# A minibinder against a YiiD C-terminal domain-containing protein

The target is a YiiD C-terminal domain-containing protein from Chitinibacteraceae, possibly a single domain of it: MSELKSLLKKTLHEEIPLTREICISVITASPQLIELSAPLAPNINHKCTAFGGSLYAVAVLAGWSMVFARLHAAGLHAHIVIQDAQIEYLLPVVETINARCELVSNVEFDRCLKLFSRKGRGRIALDVQIVTQQGLAVRFCGNYVIHV

The starting design is a 93-residue minibinder: GKFSKEELKKLGLDKYNLEVDRYDEDDVDVEVENMSKEEVLEIIKRIAKKYKPDEVVVVDDDTDYFLDGKVLYIFNKKGNRIGEEELDIEDVN

The site on the target has two parts. A helical face carries hydrophobic Val107 and Leu115, acidic Glu108 and Asp110, and basic Arg111, Lys114, Arg118 and Lys119. Beside it, strands present Asp84, Ala125, Asp127 and Asn143. The binder lays its own strands against the helix and reaches the target's strands with a loop.

All structures and binding effects described here come from computation, and none is a laboratory measurement. Each step modifies the running best, which is initially the starting design.

## The aromatic patch and the adjoining loop

The first step is Y73I, on the binder's fifth strand, where Tyr73 rests against the target's Val107. Taken alone, this variant may well bind less tightly than the running best, according to the prediction. It cannot be placed reliably on the target, so its contacts are unknown. A shorter, branched side chain may cover Val107 less well than the ring does. Tyr73 stays.

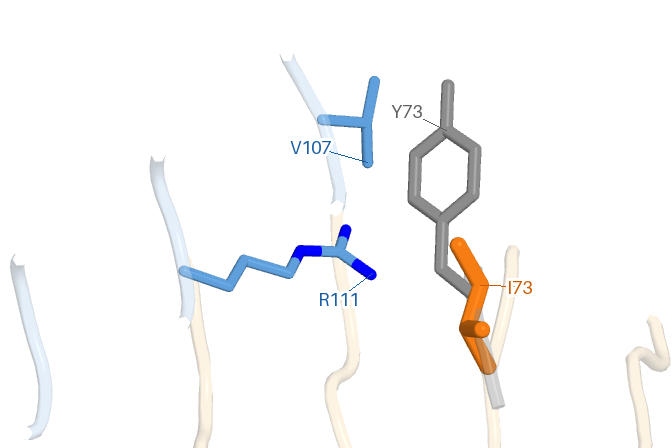
Y73I beside the target's Val107 and Arg111, with the old side chain in gray, the new one in orange and target residues in blue. Here and below, any dashes link polar atoms that lie close in one sampled model; the text follows the consensus of the predictions, so the two can differ.

K78R changes a loop lysine that forms a salt bridge with the target's Asp84, lies against Asp84 and Asn143, and makes a backbone hydrogen bond to the latter. The variant's affinity is estimated to be close to that of the running best. Its placement is uncertain, though keeping the positive charge plausibly explains the tolerance. Lys78 is retained.

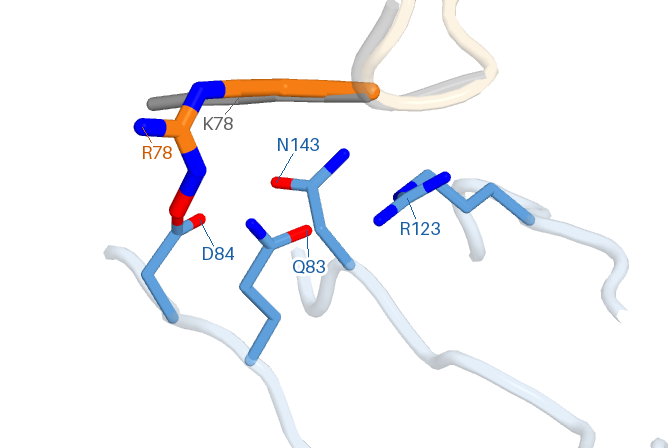
K78R among the target's Gln83, Asp84, Arg123 and Asn143.

F66E+K78R repeats that loop substitution and also replaces Phe66, which leans from the fourth strand onto the target's Val107 and Arg111. The binder's predicted grip is thereby loosened, and neither change is kept. No dependable arrangement of the complex emerges. Since K78R alone makes little difference, the likelier cause is the exchange of a hydrophobic ring for a charged group.

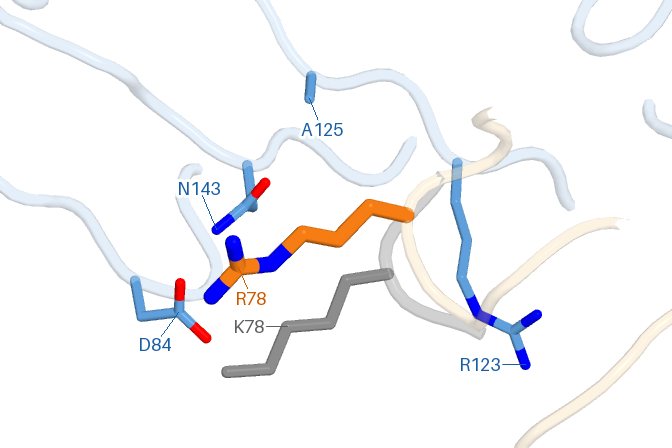
The K78R part of F66E+K78R, with the target's Asp84, Arg123, Ala125 and Asn143.

Further along the loop, N80R replaces an asparagine that hydrogen-bonds to the target's Asn143. Computed binding goes up sharply, and the variant becomes the running best. Arg80 lies across the target's Ala125 and forms a salt bridge with Asp127, so it probably benefits from both length and charge. The binder's Lys78 trades its backbone hydrogen bond to Asn143 for one with the backbone of the target's Ile124. On the target's helix, Asp110 gains contact with the binder's Phe66, and Val107 with its Phe75.

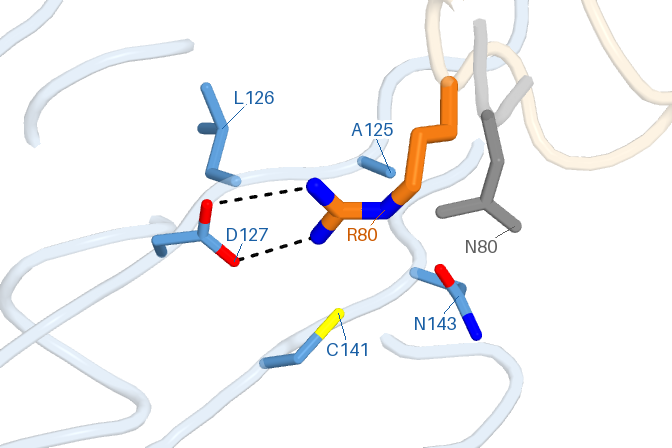
N80R facing the target's Ala125, Asp127 and Asn143.

## The binder's sheet against the target's helix

D68K reverses the charge of a fourth-strand aspartate that has no lasting contact with the target. Following this substitution, the binder is expected to bind more tightly, and Lys68 is carried forward alongside Arg80. The lysine forms a salt bridge with the target's Asp110. Although the helix is largely basic, this acidic spot appears to reward a positive partner.

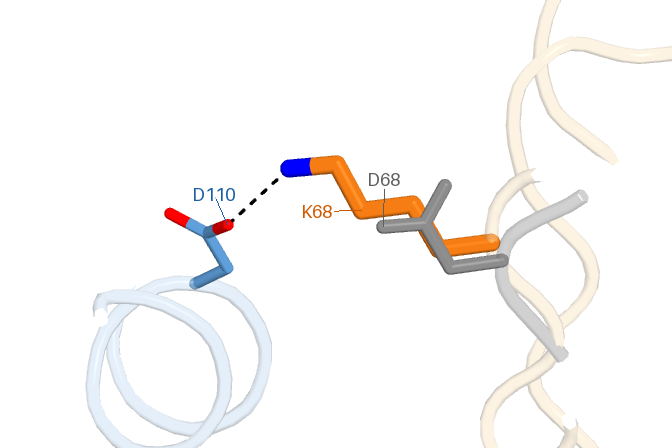
D68K near the target's Asp110.

K68V puts a small hydrophobic residue in place of the lysine paired with the target's Asp110. With it, the modelled binder may well bind less avidly. Val68 makes no persistent contact, and although the binder's Asp29 now nestles against the target's Arg118, that evidently does not compensate. The result supports the salt bridge as the value of Lys68, which stays.

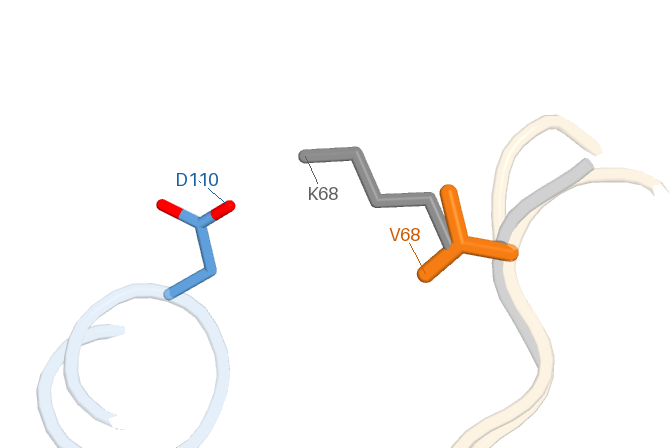
K68V alongside the target's Asp110.

F66E now comes by itself, removing a ring that at this stage touches the target's Val107, Asp110, Arg111 and Lys114. Taken alone, it is predicted to bind far less tightly than the running best, and it is dropped. The complex has no trustworthy geometry to inspect. Glutamate might seem suited to the basic neighbors, but it offers little nonpolar surface and could repel Asp110.

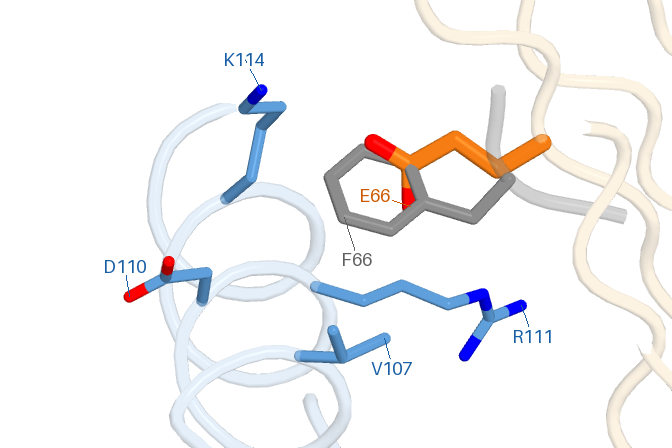
F66E amid the target's Val107, Asp110, Arg111 and Lys114.

I47L+E55K alters Ile47, in the binder's second helix and without sustained target contact, and Glu55, on its third strand. Glu55 lies against the target's Lys114 in a salt bridge, but also sits near the like-charged Asp110. Affinity is estimated to be about level with that of the running best, so the pair is not adopted. Leu47 remains out of contact, and Lys55 only grazes Lys114. The binder's Asp21 takes over from its Asp27 in a salt bridge to the target's Arg118, and its Tyr23 gains a hydrogen bond to Lys114. These gains and losses may cancel.

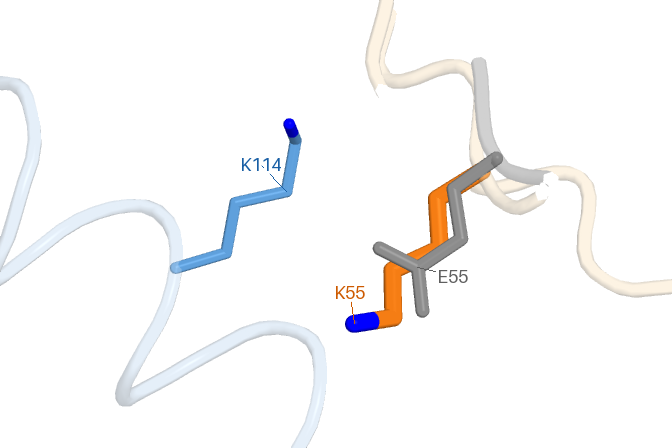
The E55K part of I47L+E55K, with the target's Lys114.

The binder is next altered by D29K, at a second-strand aspartate that pairs with the target's Arg118. Its computed hold is thereby weakened, and Asp29 is kept. Lys29 only skims the target's Arg118 and Lys119. The likely cost is a lost salt bridge, together with a positive charge brought toward an already positive patch.

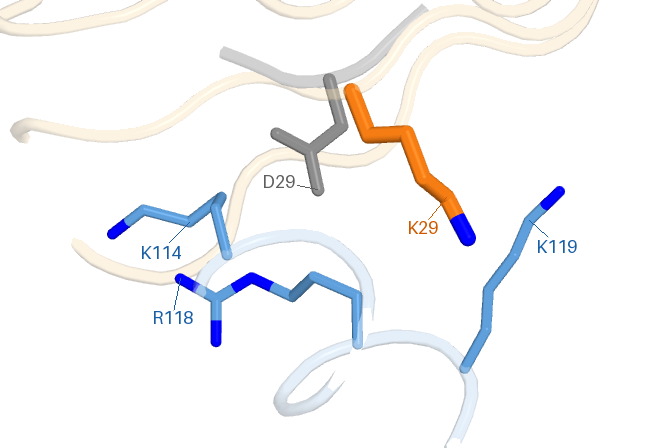
D29K opposite the target's Lys114, Arg118 and Lys119.

E31F+E55S removes the salt bridges from the binder's Glu31 to the target's Lys119 and from its Glu55 to the target's Lys114. Predicted binding goes down steeply, and both glutamates stay. The binder settles in a different position, with Phe31 against the target's Arg111 and Leu115 and Ser55 just brushing Lys119. The acids may help align the sheet along the helix, but neither substitution is tested alone, so the loss cannot be assigned to one.

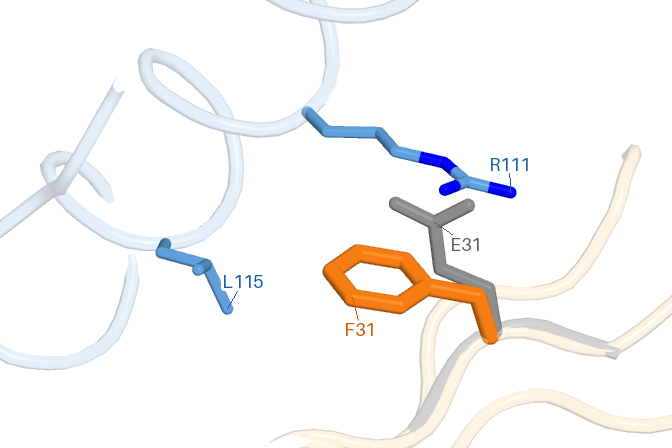
E31F with the target's Arg111 and Leu115, the old binder being laid onto the new pose.

## Contacts across the target's helix and strands

Y73W enlarges the ring that covers the target's Val107. Following this change, the binder is expected to bind less tightly, and it is set aside. Trp73 still meets Val107, but the binder's Phe66 loses contact with the target's Arg111, and its Arg81 loses a hydrogen bond to the target's Ser105. The binder's Glu55 also ceases to crowd Asp110, apparently too small a relief. The bulkier ring may disturb the fit of its neighbors.

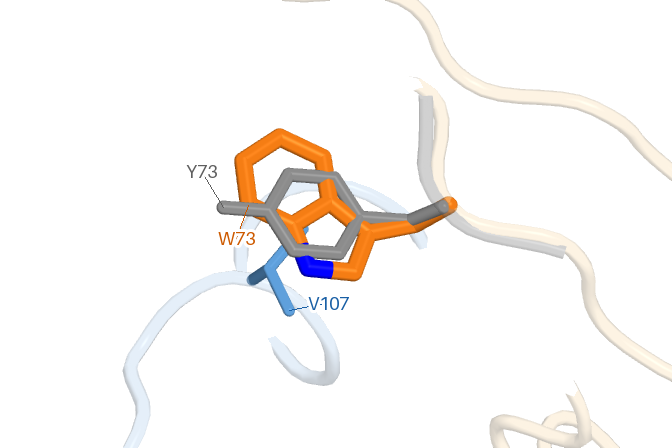
Y73W next to the target's Val107.

R80M substitutes a long, neutral side chain for the arginine that spans the target's Ala125 and pairs with Asp127. With R80M, the binder may well bind far less avidly, by the computed estimate. Met80 keeps the Ala125 contact but cannot form the salt bridge, which suggests that packing alone is insufficient here. Arg80 stays.

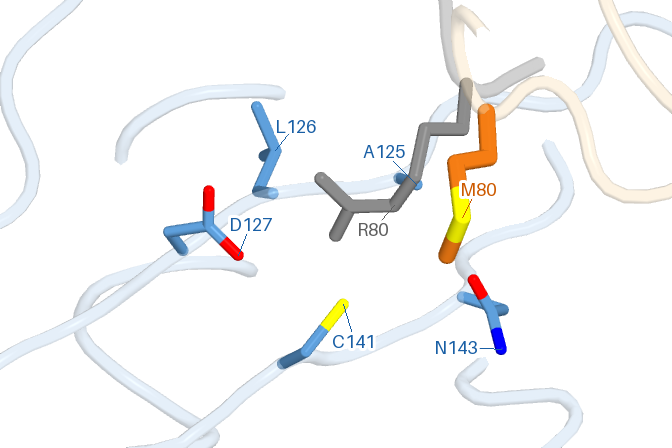
R80M with the target's Ala125, Asp127 and nearby strand residues.

D64E lengthens a fourth-strand aspartate that sits against the target's Arg111 and forms a salt bridge with it. On its own, this substitution is predicted to weaken binding, and it is not kept. Glu64 preserves the salt bridge but loses the close packing. The extra methylene probably spoils the spacing, even though the charge is unchanged.

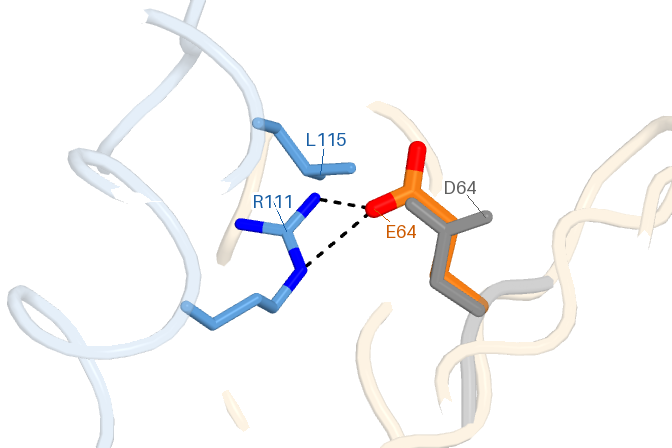
D64E beside the target's Arg111 and Leu115.

E55K, this time without I47L, reverses the charge of the glutamate between the target's Lys114 and Asp110. The variant's estimated affinity is close to that of the running best, which keeps Glu55. Lys55 hardly reaches Lys114, while the binder's Arg81 gains contact with the target's Val107. Glutamate's attraction to Lys114 may be roughly offset by its repulsion from Asp110, leaving little to lose.

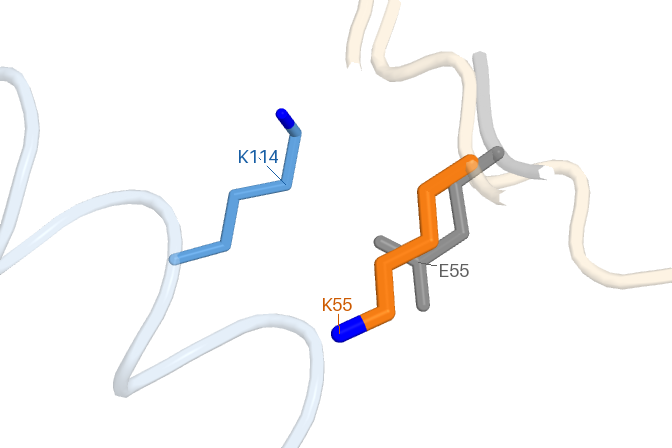
E55K near the target's Lys114.

R80A trims the arginine that engages the target's Ala125 and Asp127 down to a methyl group. The modelled grip is thereby greatly loosened, and the variant is discarded. Ala80 has only a glancing contact with Ala125 and none with Asp127, presumably forfeiting both packing and charge attraction.

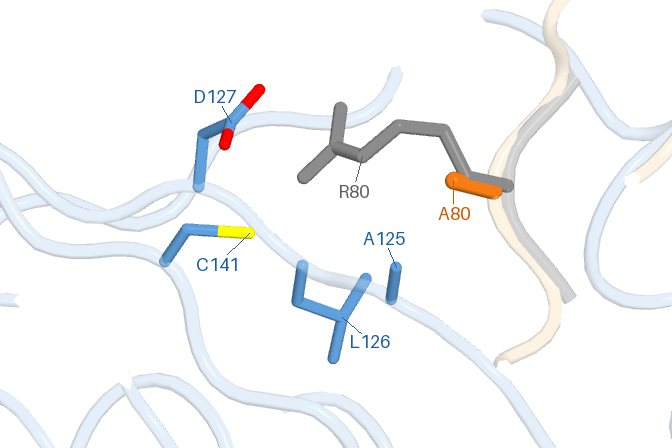
R80A facing the target's Ala125, Leu126, Asp127 and Cys141.

R80N exchanges the same arginine, with its hold on the target's Ala125 and Asp127, for the starting residue. Computed binding goes down markedly, so Arg80 remains. Asn80 touches Ala125, and both it and the backbone of the binder's Lys78 regain hydrogen bonds to the target's Asn143. Like methionine and alanine, however, asparagine lacks the salt bridge to Asp127, the simplest explanation for all these losses.

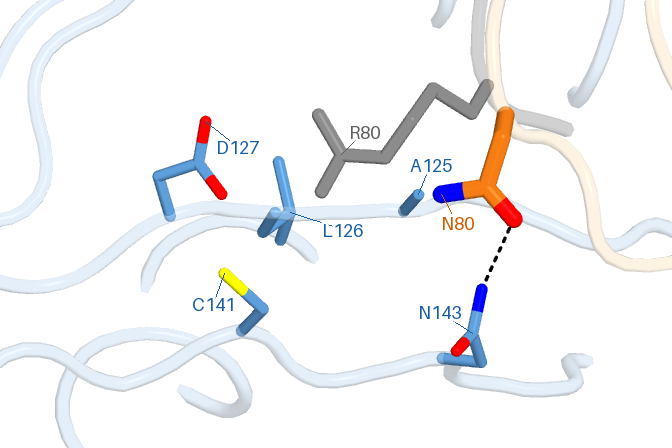
R80N among the target's Ala125, Asp127 and Asn143.

## The helical face from Arg111 to Arg118

Y23F+V57L changes the binder's first-strand Tyr23, which lies on the target's Arg118, and its third-strand Val57, which touches the target's Lys114. Following these substitutions, the binder is expected to bind more tightly, and both enter the running best. Phe23 keeps the Arg118 contact, Leu57 reaches the target's Leu115 as well as Lys114, and the binder's Asp29 adds packing against Arg118. Broader hydrophobic contact is a plausible reason, but neither substitution is isolated, so the credit belongs to the pair.

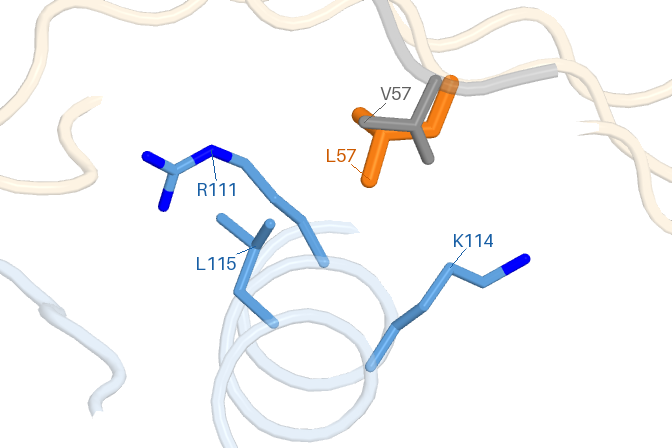
The V57L part of Y23F+V57L, with the target's Arg111, Lys114 and Leu115.

D64I places a hydrophobic side chain where the aspartate touches and pairs with the target's Arg111. With D64I, the predicted binder may well bind much less avidly, and Asp64 is retained. Ile64 still rests on Arg111, but without the salt bridge. The binder's Gly79 gains a backbone hydrogen bond to Arg111, while its Lys78 loses backbone pairing with the target's Ile124 and Ala125. Removing the arginine's charged partner seems to unsettle the loop as well.

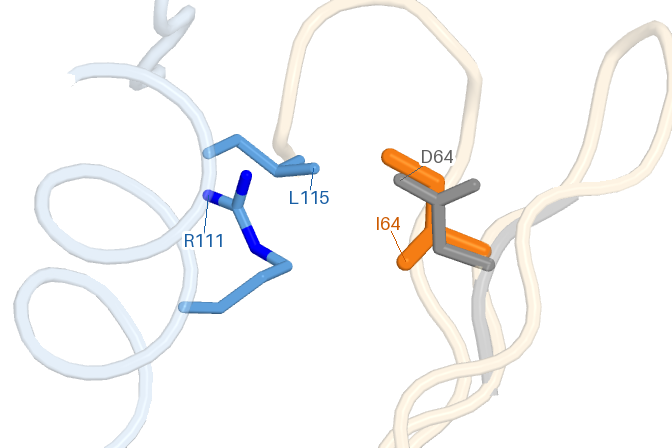
D64I alongside the target's Arg111 and Leu115.

## The interface as a whole

The best design overall carries Y23F+V57L+D68K+N80R. It is predicted to bind far better than the starting design, and its interface is modelled with confidence.

Its sequence is: GKFSKEELKKLGLDKYNLEVDRFDEDDVDVEVENMSKEEVLEIIKRIAKKYKPDEVLVVDDDTDYFLKGKVLYIFNKKGRRIGEEELDIEDVN

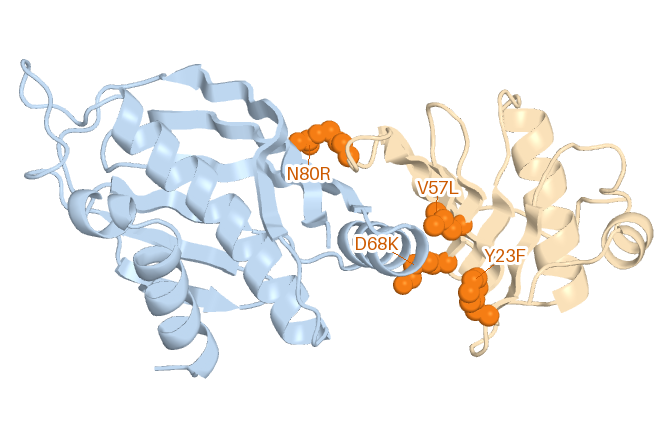
The whole final complex, with the target in pale blue, the binder in pale orange and the side chains that differ from the start as orange spheres.

At the target's strands, the predictions strongly favor arginine at binder position 80, long enough to cross Ala125 and charged to pair with Asp127. Methionine, alanine and asparagine all fall far short. Binder position 78, by the target's Asp84, tolerates lysine or arginine in the starting design.

Around the target's Val107, they favor aromatic rings of a particular size: Phe66 over glutamate, and Tyr73 over both isoleucine and tryptophan. Further along the helix, the binder's Phe23 and Leu57 are favored together, against the target's Lys114, Leu115 and Arg118. The binder's Asp27, Phe75 and Arg81 also make contacts but are never varied.

Finally, the predictions favor charges matched to their immediate partners on the target: the binder's Asp64 to Arg111, Asp29 to Arg118 and Lys68 to Asp110. Position 55, between opposite charges, accepts glutamate or lysine. The changes to avoid are lengthening Asp64 or making it hydrophobic, reversing the charge at 29, giving up the charge at 68 or 80, and combining E31F with E55S.